User: The target is the chaperone protein Skp from Bacteroidales.

Target sequence: MFKKILLAVALALPLSGMAQKFGVVDIESVFQAMPESAAMRAELEETSKKYEDEYQKLSEEVNKLFADFQTIQNDPNTPDAIKERRINEIQERQAKVEQFRNTAMQNIQRLQEQLTMPIQTKLTDAVKSVGAEGGFTFIMPNEQALLLYKGNDVVDVTPQVRAKLGLK

Starting minibinder: SIFEPKKPMSFEDLLKALKEAAEEFKDYGVSEEELKEMLDLLKNDPDFRKVLEEASQYSPQYVYFQAYRYLFRKKKQ

Co-folded model of the target and the binder:
Amino acid sequence: MFKKILLAVALALPLSGMAQKFGVVDIESVFQAMPESAAMRAELEETSKKYEDEYQKLSEEVNKLFADFQTIQNDPNTPDAIKERRINEIQERQAKVEQFRNTAMQNIQRLQEQLTMPIQTKLTDAVKSVGAEGGFTFIMPNEQALLLYKGNDVVDVTPQVRAKLGLK
Amino acid sequence: SIFEPKKPMSFEDLLKALKEAAEEFKDYGVSEEELKEMLDLLKNDPDFRKVLEEASQYSPQYVYFQAYRYLFRKKKQ
Repeated sequence: MFKKILLAVALALPLSGMAQKFGVVDIESVFQAMPESAAMRAELEETSKKYEDEYQKLSEEVNKLFADFQTIQNDPNTPDAIKERRINEIQERQAKVEQFRNTAMQNIQRLQEQLTMPIQTKLTDAVKSVGAEGGFTFIMPNEQALLLYKGNDVVDVTPQVRAKLGLK
Repeated sequence: SIFEPKKPMSFEDLLKALKEAAEEFKDYGVSEEELKEMLDLLKNDPDFRKVLEEASQYSPQYVYFQAYRYLFRKKKQ
């Protein structure tokens, strides 16, 4: 009886010392739920609208130059050198519109990176806190490209990460 | 949106762009002969097609303008 009890206790102890705890988190759903993400989307949308309005204005100015040119394109009284100068002006103006578009695209991309970085850091820190407090060995993004299989003992910590961030 | 990458235009897309731009400017005396010449160039001139494919990144109006510029310079030679 005594030897059987000691053996049962000895078999149980290693299992407790070797148990590992693994988690998954829906990073995308948490990120999108953060109020900082809504603020980021609003700022990107507002800034993009300003660039789009300016692009439309610049494009309309080029279209006006083109329409004005078409009033003289078949005019035999207008010298070809004057037509060529007007053609070159329109082409130069359009190149500047495209330069503005490229600059706007780069500025929006830079703004998105600048706004995303602190949000990603806050989210990552919340995941680290949940992991440390819950005794997790690791927590992975719950993404099909990264996780082909997860067992029943894998914990979805998305609610705990939401709580850490003050979300519902 | 101007922030999305533009895809290359097919022959049919370029044809549509030329016709749409010519319709927009018909009140300014756009020549049906000039449009026909542009359409013939689109079929038969690889350099013309390349010019219009690059222009298609901007607007249908600019596609028509580049077609006109190409034809204008070709007639001066």

All structures and binding effects here are computational predictions, with no experimental measurements behind them.

For the first step, are the binder mutations K6Y, Y58Q and Y68K bad news for binding?

Expert: Yes, predicted binding suffers, so the starting design stays. In it, binder Tyr68 rests against target Phe69 and Gln73 and hydrogen-bonds to the Gln73 backbone, Tyr58 lies on target Gln94 and Glu98, and Lys6 grazes target Arg101. The mutant has no reliable pose. Losing those aromatic surfaces may matter, but the mutations can't be separated.

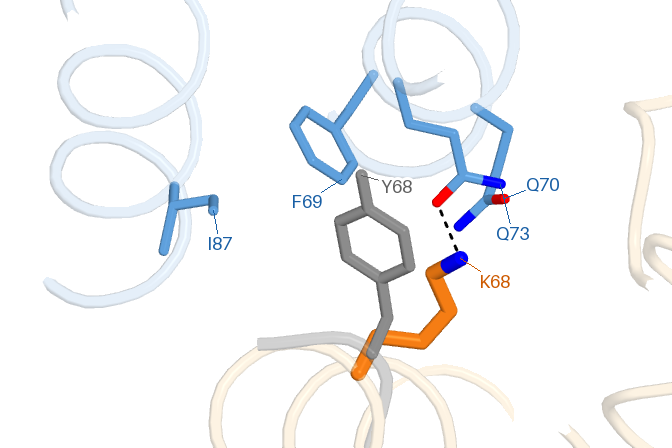
Y68K near target Phe69, Gln70, Gln73 and Ile87, with the old side chain gray, the new one orange and target residues blue. Only one of the repeated predictions is pictured each time, with dashes for its possible hydrogen bonds; the discussion ignores those that don't recur across predictions.

User: Will the target be bound less tightly after K6R, A21T and E24H?

Expert: No, more tightly, the prediction says, and this becomes the best design so far. In the binder's N-terminal loop, Arg6 hydrogen-bonds to target Tyr55 and lies against target Arg101, which lysine only brushed. Flat guanidinium groups can stack despite their like charges, which may help here. Binder Thr21 just reaches target Gln70, and His24 makes no lasting contact.

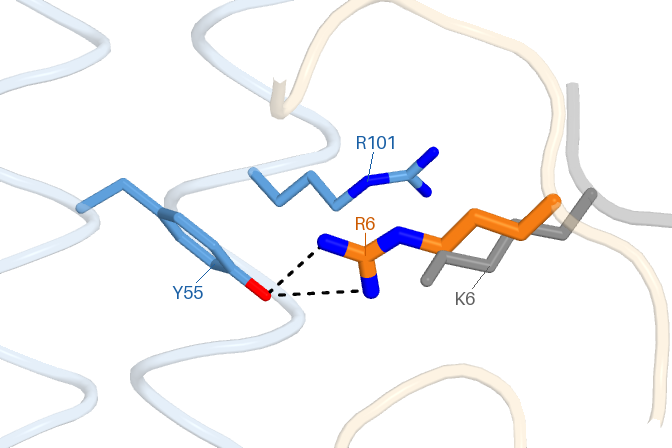
K6R with target Tyr55 and Arg101.

User: True or false: compared with the best design so far, Q61L, Y62V and Q66L change binding very little.

Expert: False; predicted binding deteriorates sharply, and no dependable pose remains. All three sit in the binder's fourth helix. Gln61 and Tyr62 cover target Phe66, Tyr62 also meets target Gln94, and Tyr62 and Gln66 hydrogen-bond to target Gln91. Leucine and valine side chains cannot make those bonds, a plausible part of the loss.

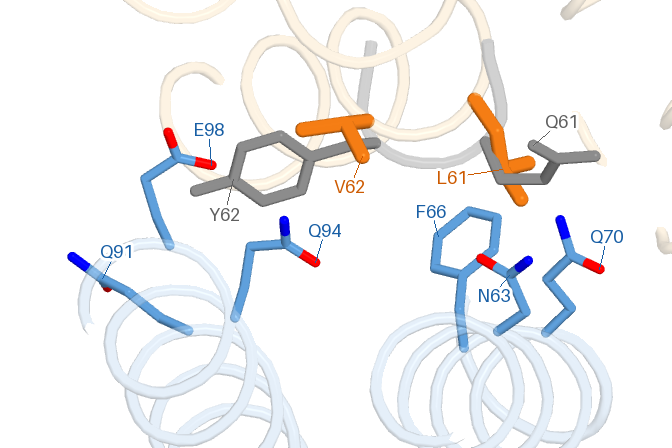
Y62V and Q61L with target Asn63, Phe66, Gln70, Gln91, Gln94 and Glu98.

User: Do V30A and Y62L undermine what the best design so far does well?

Expert: Yes, they undermine its predicted binding. Binder Leu62 still meets target Gln94 but loses tyrosine's contact with Phe66 and its hydrogen bond to Gln91. Binder Ala30 skims target Gln73 and Asn74 much as valine did, so position 62 is the likelier cause.

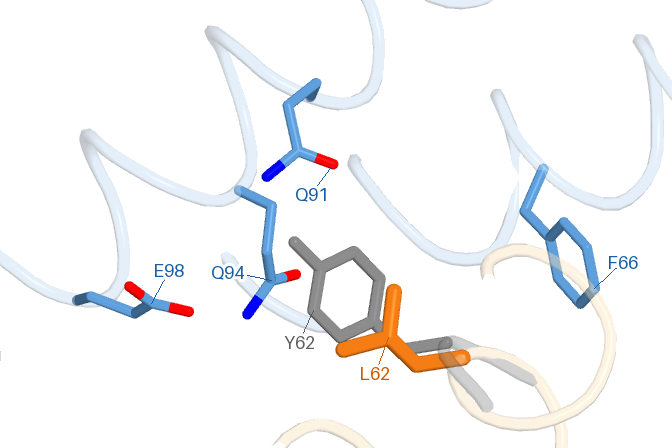
Y62L with target Phe66, Gln91, Gln94 and Glu98.

User: R6N, Y58R and S59N: good idea or bad idea for binding?

Expert: Bad idea; computed binding drops. Binder Asn6 gives up arginine's hold on target Tyr55 and Arg101, probably because it is too short. Binder Arg58 lies against target Glu98 as tyrosine did, with no salt bridge despite the opposite charges, and Asn59 only grazes target Asn63.

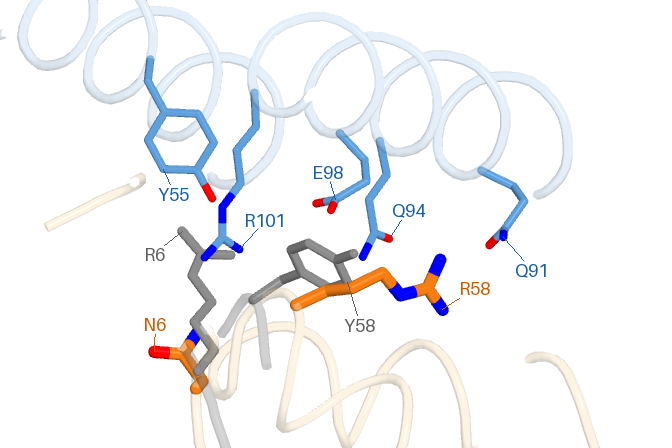
Y58R and R6N with target Tyr55, Gln91, Gln94, Glu98 and Arg101.

User: Gain, loss or no change from F25V and V30A?

Expert: A predicted gain, so both are carried forward. In the binder's first helix, Val25 keeps phenylalanine's contact with target Gln70 but leaves Ala67, and neighboring Tyr28 now settles onto Gln70. Binder Ala30 merely brushes target Asn74. Smaller side chains may let this edge seat better, though hydrogen bonds to target Gln73 and Asn74 are lost, so the contacts don't fully explain the gain.

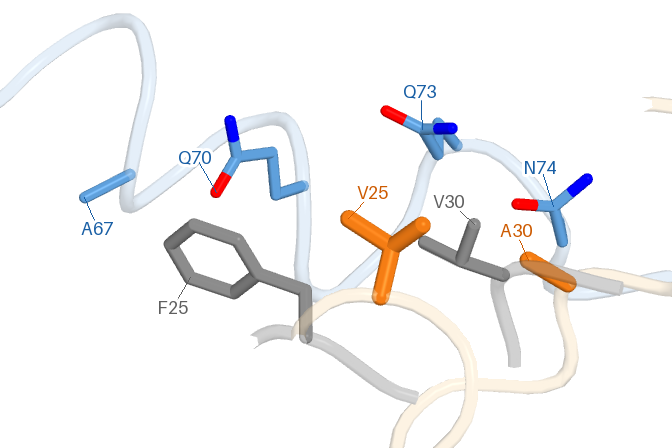
F25V and V30A with target Ala67, Gln70, Gln73 and Asn74.

User: Are A30L, Y62V and F65Q bad news for binding?

Expert: Yes, predicted binding suffers badly, leaving no trustworthy pose. Binder Phe65 sits on a hydrophobic patch formed by target Phe66, Ile87 and Ile90, where polar glutamine should fit poorly. Binder Tyr62's ring and hydroxyl disappear too, and position 30 grows bulkier, so the blame can't be assigned to one mutation.

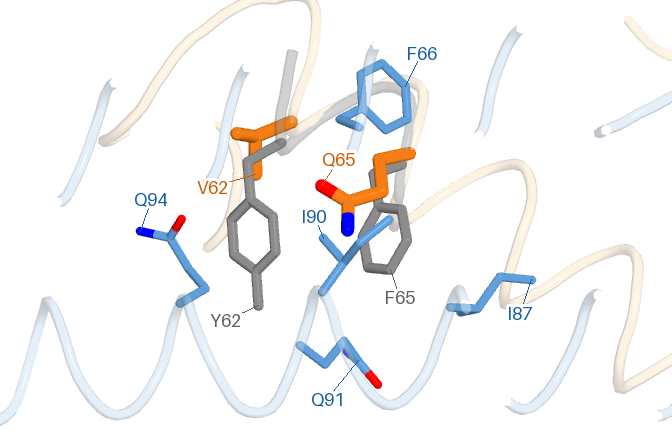
F65Q and Y62V with target Phe66, Ile87, Ile90, Gln91 and Gln94.

User: Will the target be held less tightly after G29A, E34K and Y68W?

Expert: Yes, less tightly in the model. Binder Trp68 keeps tyrosine's packing against target Phe69, Gln73 and Ile87, but its hydrogen bond goes to Asn74 instead of the Gln73 backbone. Binder Lys34 loses glutamate's bond to Asn74, and Ala29 makes no stable contact. Binder Tyr28 also comes off target Gln70 and Thr71, suggesting that this whole edge is disturbed.

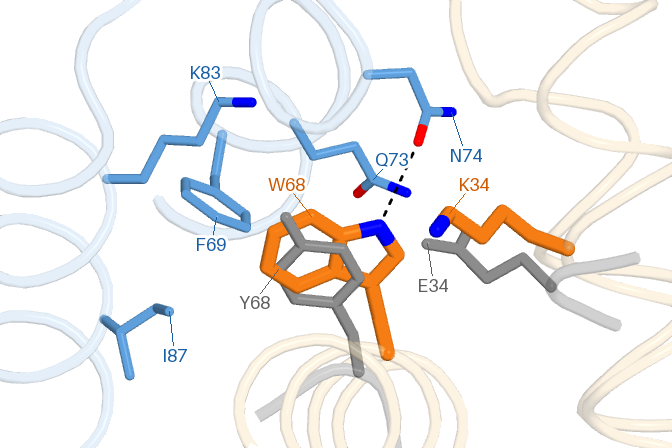
Y68W and E34K with target Phe69, Gln73, Asn74, Lys83 and Ile87.

User: True or false: I2V, Y68K and K76R make little difference relative to the best design so far.

Expert: False; computed binding deteriorates greatly, and the binder can't be placed with confidence. Binder Ile2 nestles against target Glu52, Tyr55 and Arg101, and Lys76 forms a salt bridge with target Glu84. Valine and arginine are conservative replacements. Putting a charge where binder Tyr68 covers target Phe69 and Ile87 is more drastic, making Y68K the main suspect.

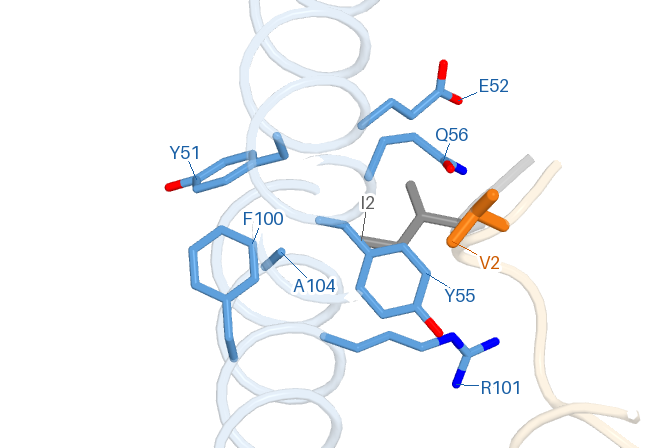
I2V with target Tyr51, Glu52, Tyr55, Gln56, Phe100, Arg101 and Ala104.

User: Do S59Y and F65M undermine the best design so far?

Expert: Yes, severely, according to the prediction, which finds no convincing pose. Methionine is hydrophobic but lacks the broad, rigid ring that binder Phe65 sets against target Phe66, Ile87 and Ile90. Alternatively, tyrosine may crowd the loop where binder Ser59 just reaches target Asn63 and Phe66.

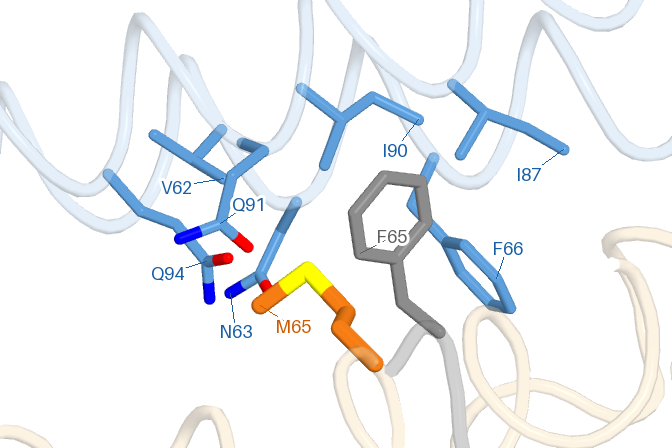
F65M with target Val62, Asn63, Phe66, Ile87, Ile90, Gln91 and Gln94.

User: S1H, I2M and F3T: good idea or bad idea?

Expert: Bad idea; predicted binding falls. Binder Phe3 fills a site lined by target Ser48, Tyr51, Ala104, Met105 and Ile108, which Thr3 hardly reaches. Binder His1 loses serine's hydrogen bond to target Glu52. Met2 keeps the backbone bonds to target Glu52 and Arg101 and spreads onto Tyr51 and Ala104, apparently without making up the difference.

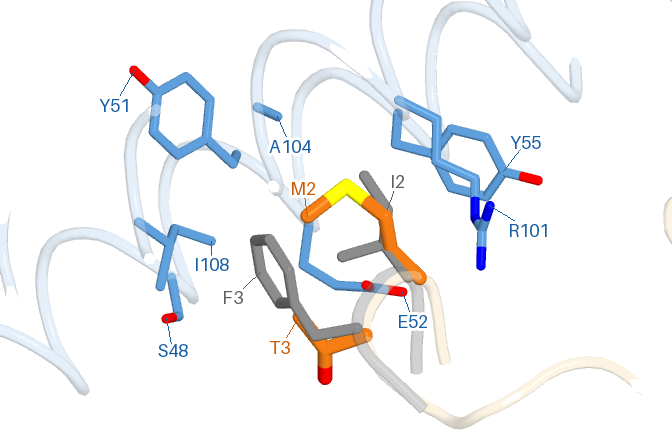
I2M and F3T with target Ser48, Tyr51, Glu52, Tyr55, Arg101, Ala104 and Ile108.

User: Gain, loss or no change from F3T, R6D and Y68H?

Expert: Essentially no change in predicted binding, so the best design so far stays. Binder Thr3 and Asp6 make no lasting contact, forfeiting Phe3's packing and Arg6's interactions, which by now include a salt bridge to target Glu98. However, the pose shifts. Binder His68 lies against target Phe66, Phe69 and Ile87 and hydrogen-bonds to Gln70 and Gln73, while binder Val25 and Tyr28 find new partners. That arrangement may offset the losses.

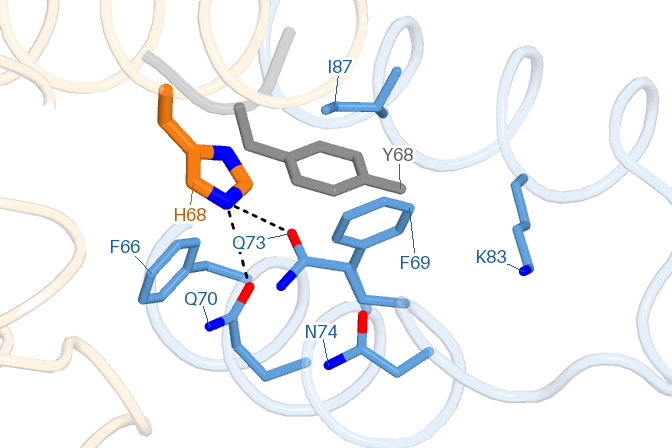
Y68H with target Phe66, Phe69, Gln70, Gln73, Asn74, Lys83 and Ile87.

User: Are Y28E, A30I and E34R bad news for binding?

Expert: Yes, modelled binding suffers. Binder Tyr28 lies across target Gln70 and Thr71, whereas Glu28 finds no regular partner, and neither does Ile30. Binder Arg34 keeps a hydrogen bond to target Asn74, so the missing ring looks the likelier cause. Binder Tyr64 also loses its bond to target Gln73.

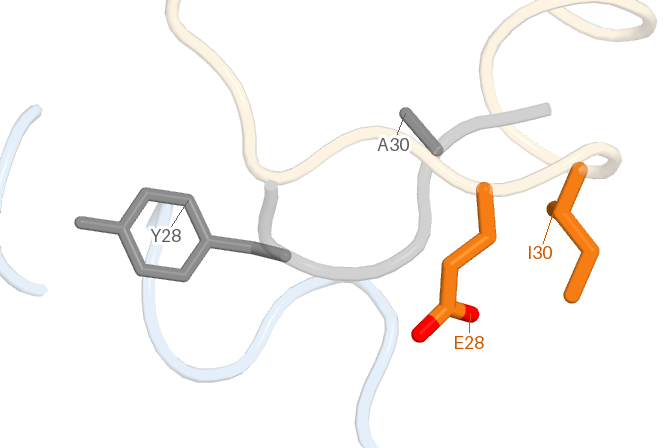
Y28E and A30I, with the old binder laid onto the new pose and no target residue close enough to be drawn.

User: Will the target be bound less tightly after S1K, S59K and Y68S?

Expert: Yes, far less tightly by prediction, with no reliable pose. Serine is too small to cover target Phe69, Gln73 and Ile87 as binder Tyr68 does. The lysines also replace binder Ser1, which bonds to target Glu52, and Ser59, near target Phe66, so they may contribute.

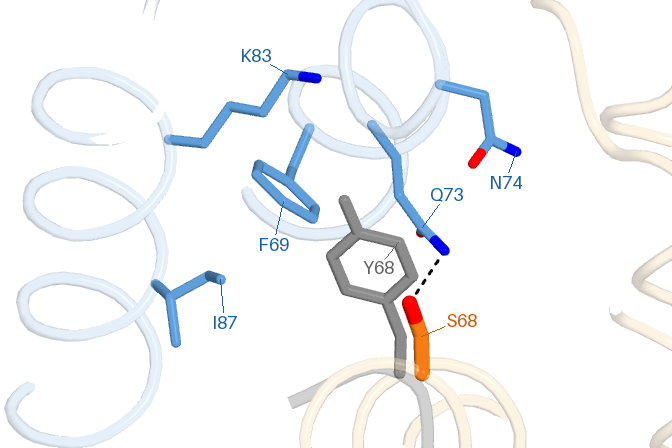
Y68S with target Phe69, Gln73, Asn74, Lys83 and Ile87.

User: True or false: next to the best design so far, R6Y and A30Q change binding very little.

Expert: False; binding is predicted to deteriorate steeply. Binder Tyr6 still leans on target Arg101 but has neither the hydrogen bond to Tyr55 nor the salt bridge to Glu98. Binder Gln30 only skims target Gln70, Gln73 and Asn74, while binder Glu34 loses its bond to Asn74 and Tyr28 leaves target Thr71. Weakening two separate patches may explain the size of the drop.

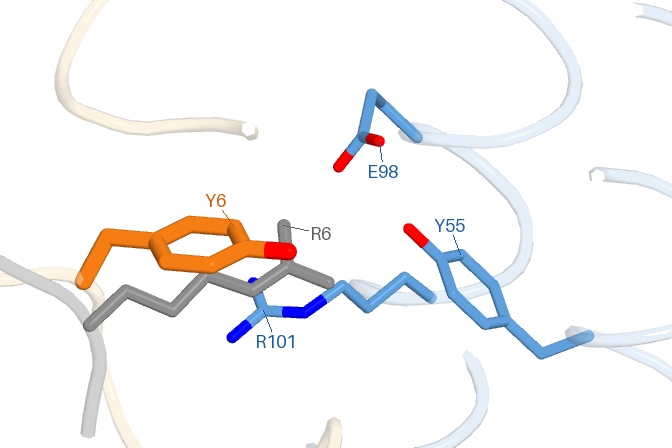
R6Y with target Tyr55, Glu98 and Arg101.

User: Do E33K, Y58A and R73Y undermine what the best design so far does well?

Expert: No, they build on its predicted binding, and all three are kept. In the binder's fourth helix, Arg73 had no stable partner, but Tyr73 packs against target Glu84 and hydrogen-bonds to it. That is the most visible benefit, though it isn't tested alone. Binder Ala58 only brushes target Gln94 and Glu98, suggesting the ring there is dispensable, and position 33 stays out of contact.

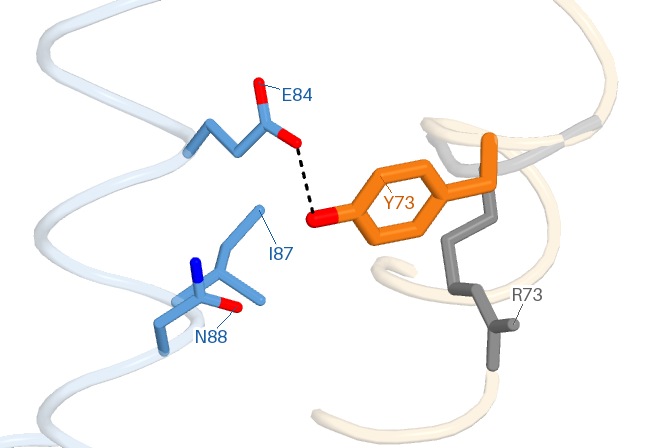
R73Y with target Glu84, Ile87 and Asn88.

User: R6P, Y28F and Y70F: good idea or bad idea for binding?

Expert: Bad idea; expected binding drops. Binder Phe28 preserves the packing on target Gln70 and Thr71, and position 70 has no firm target contact either way. That points toward binder Pro6, which loses the links to target Tyr55 and Glu98 and scarcely reaches Arg101.

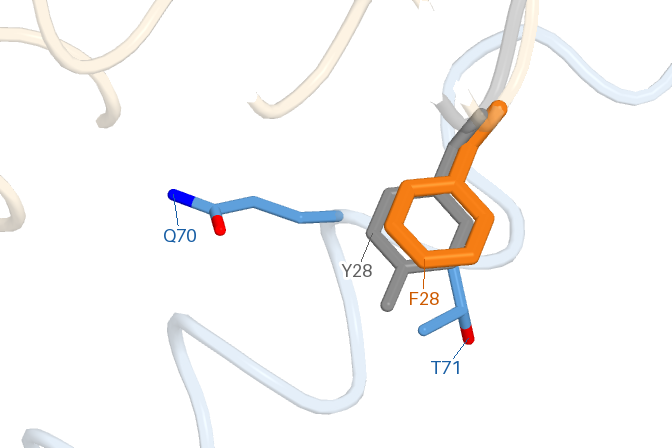
Y28F with target Gln70 and Thr71.

User: Gain, loss or no change from R6M and Y28E?

Expert: A predicted loss. Binder Met6 is long but lacks arginine's charge and hydrogen-bond donors, and it only grazes target Arg101. Binder Glu28 again fails to engage target Gln70 and Thr71. Either could account for the result.

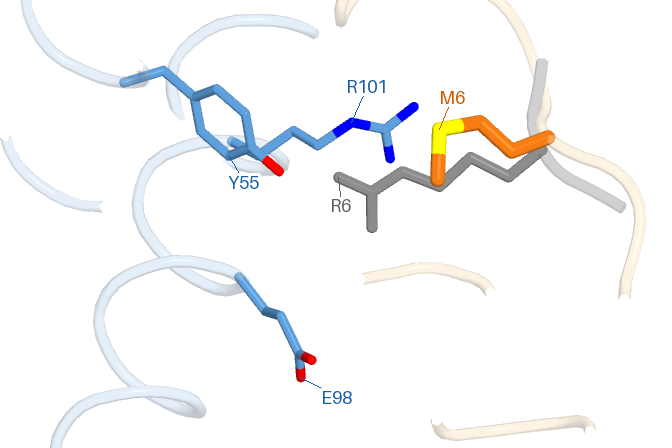
R6M with target Tyr55, Glu98 and Arg101.

User: Which design comes out best overall?

Expert: The one carrying K6R, A21T, E24H, F25V, V30A, E33K, Y58A and R73Y. It is predicted to bind far better than the start, with a confidently modelled interface.

Final sequence: SIFEPRKPMSFEDLLKALKETAEHVKDYGASEKELKEMLDLLKNDPDFRKVLEEASQASPQYVYFQAYRYLFYKKKQ

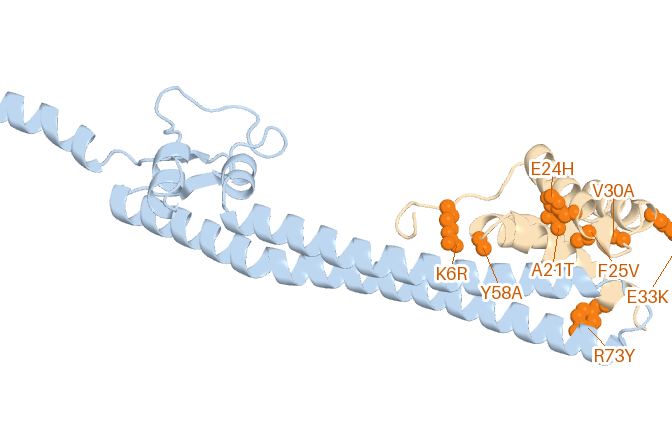
The final complex, with the target pale blue, the binder pale orange and side chains that differ from the start as orange spheres.

User: What does this target want from a binder?

Expert: The predictions favor an aromatic face on the binder's fourth helix: Tyr62 against target Phe66 and Gln94, Phe65 on Phe66, Ile87 and Ile90, and Tyr68 on Phe69, Gln73 and Ile87. Binder Phe72 extends that face, and Tyr73 and Lys76 add a hydrogen bond and a salt bridge to target Glu84.

In the binder's N-terminal loop, they favor hydrophobic Ile2 and Phe3, backbone bonds to target Glu52 and Arg101, and Arg6 reaching target Tyr55, Glu98 and Arg101. Along the edge near target Gln70, Thr71 and Asn74, they favor a ring at binder position 28, modest side chains at 25 and 30, and a hydrogen-bonding partner at 34.

They disfavor designs that remove the rings at binder positions 28, 62 or 65, enlarge Ala30, or put lysine, serine or tryptophan at 68. Replacing Phe3 or Arg6 holds even only alongside His68, in a shifted pose. Because the mutations come in groups, each of these preferences remains an inference.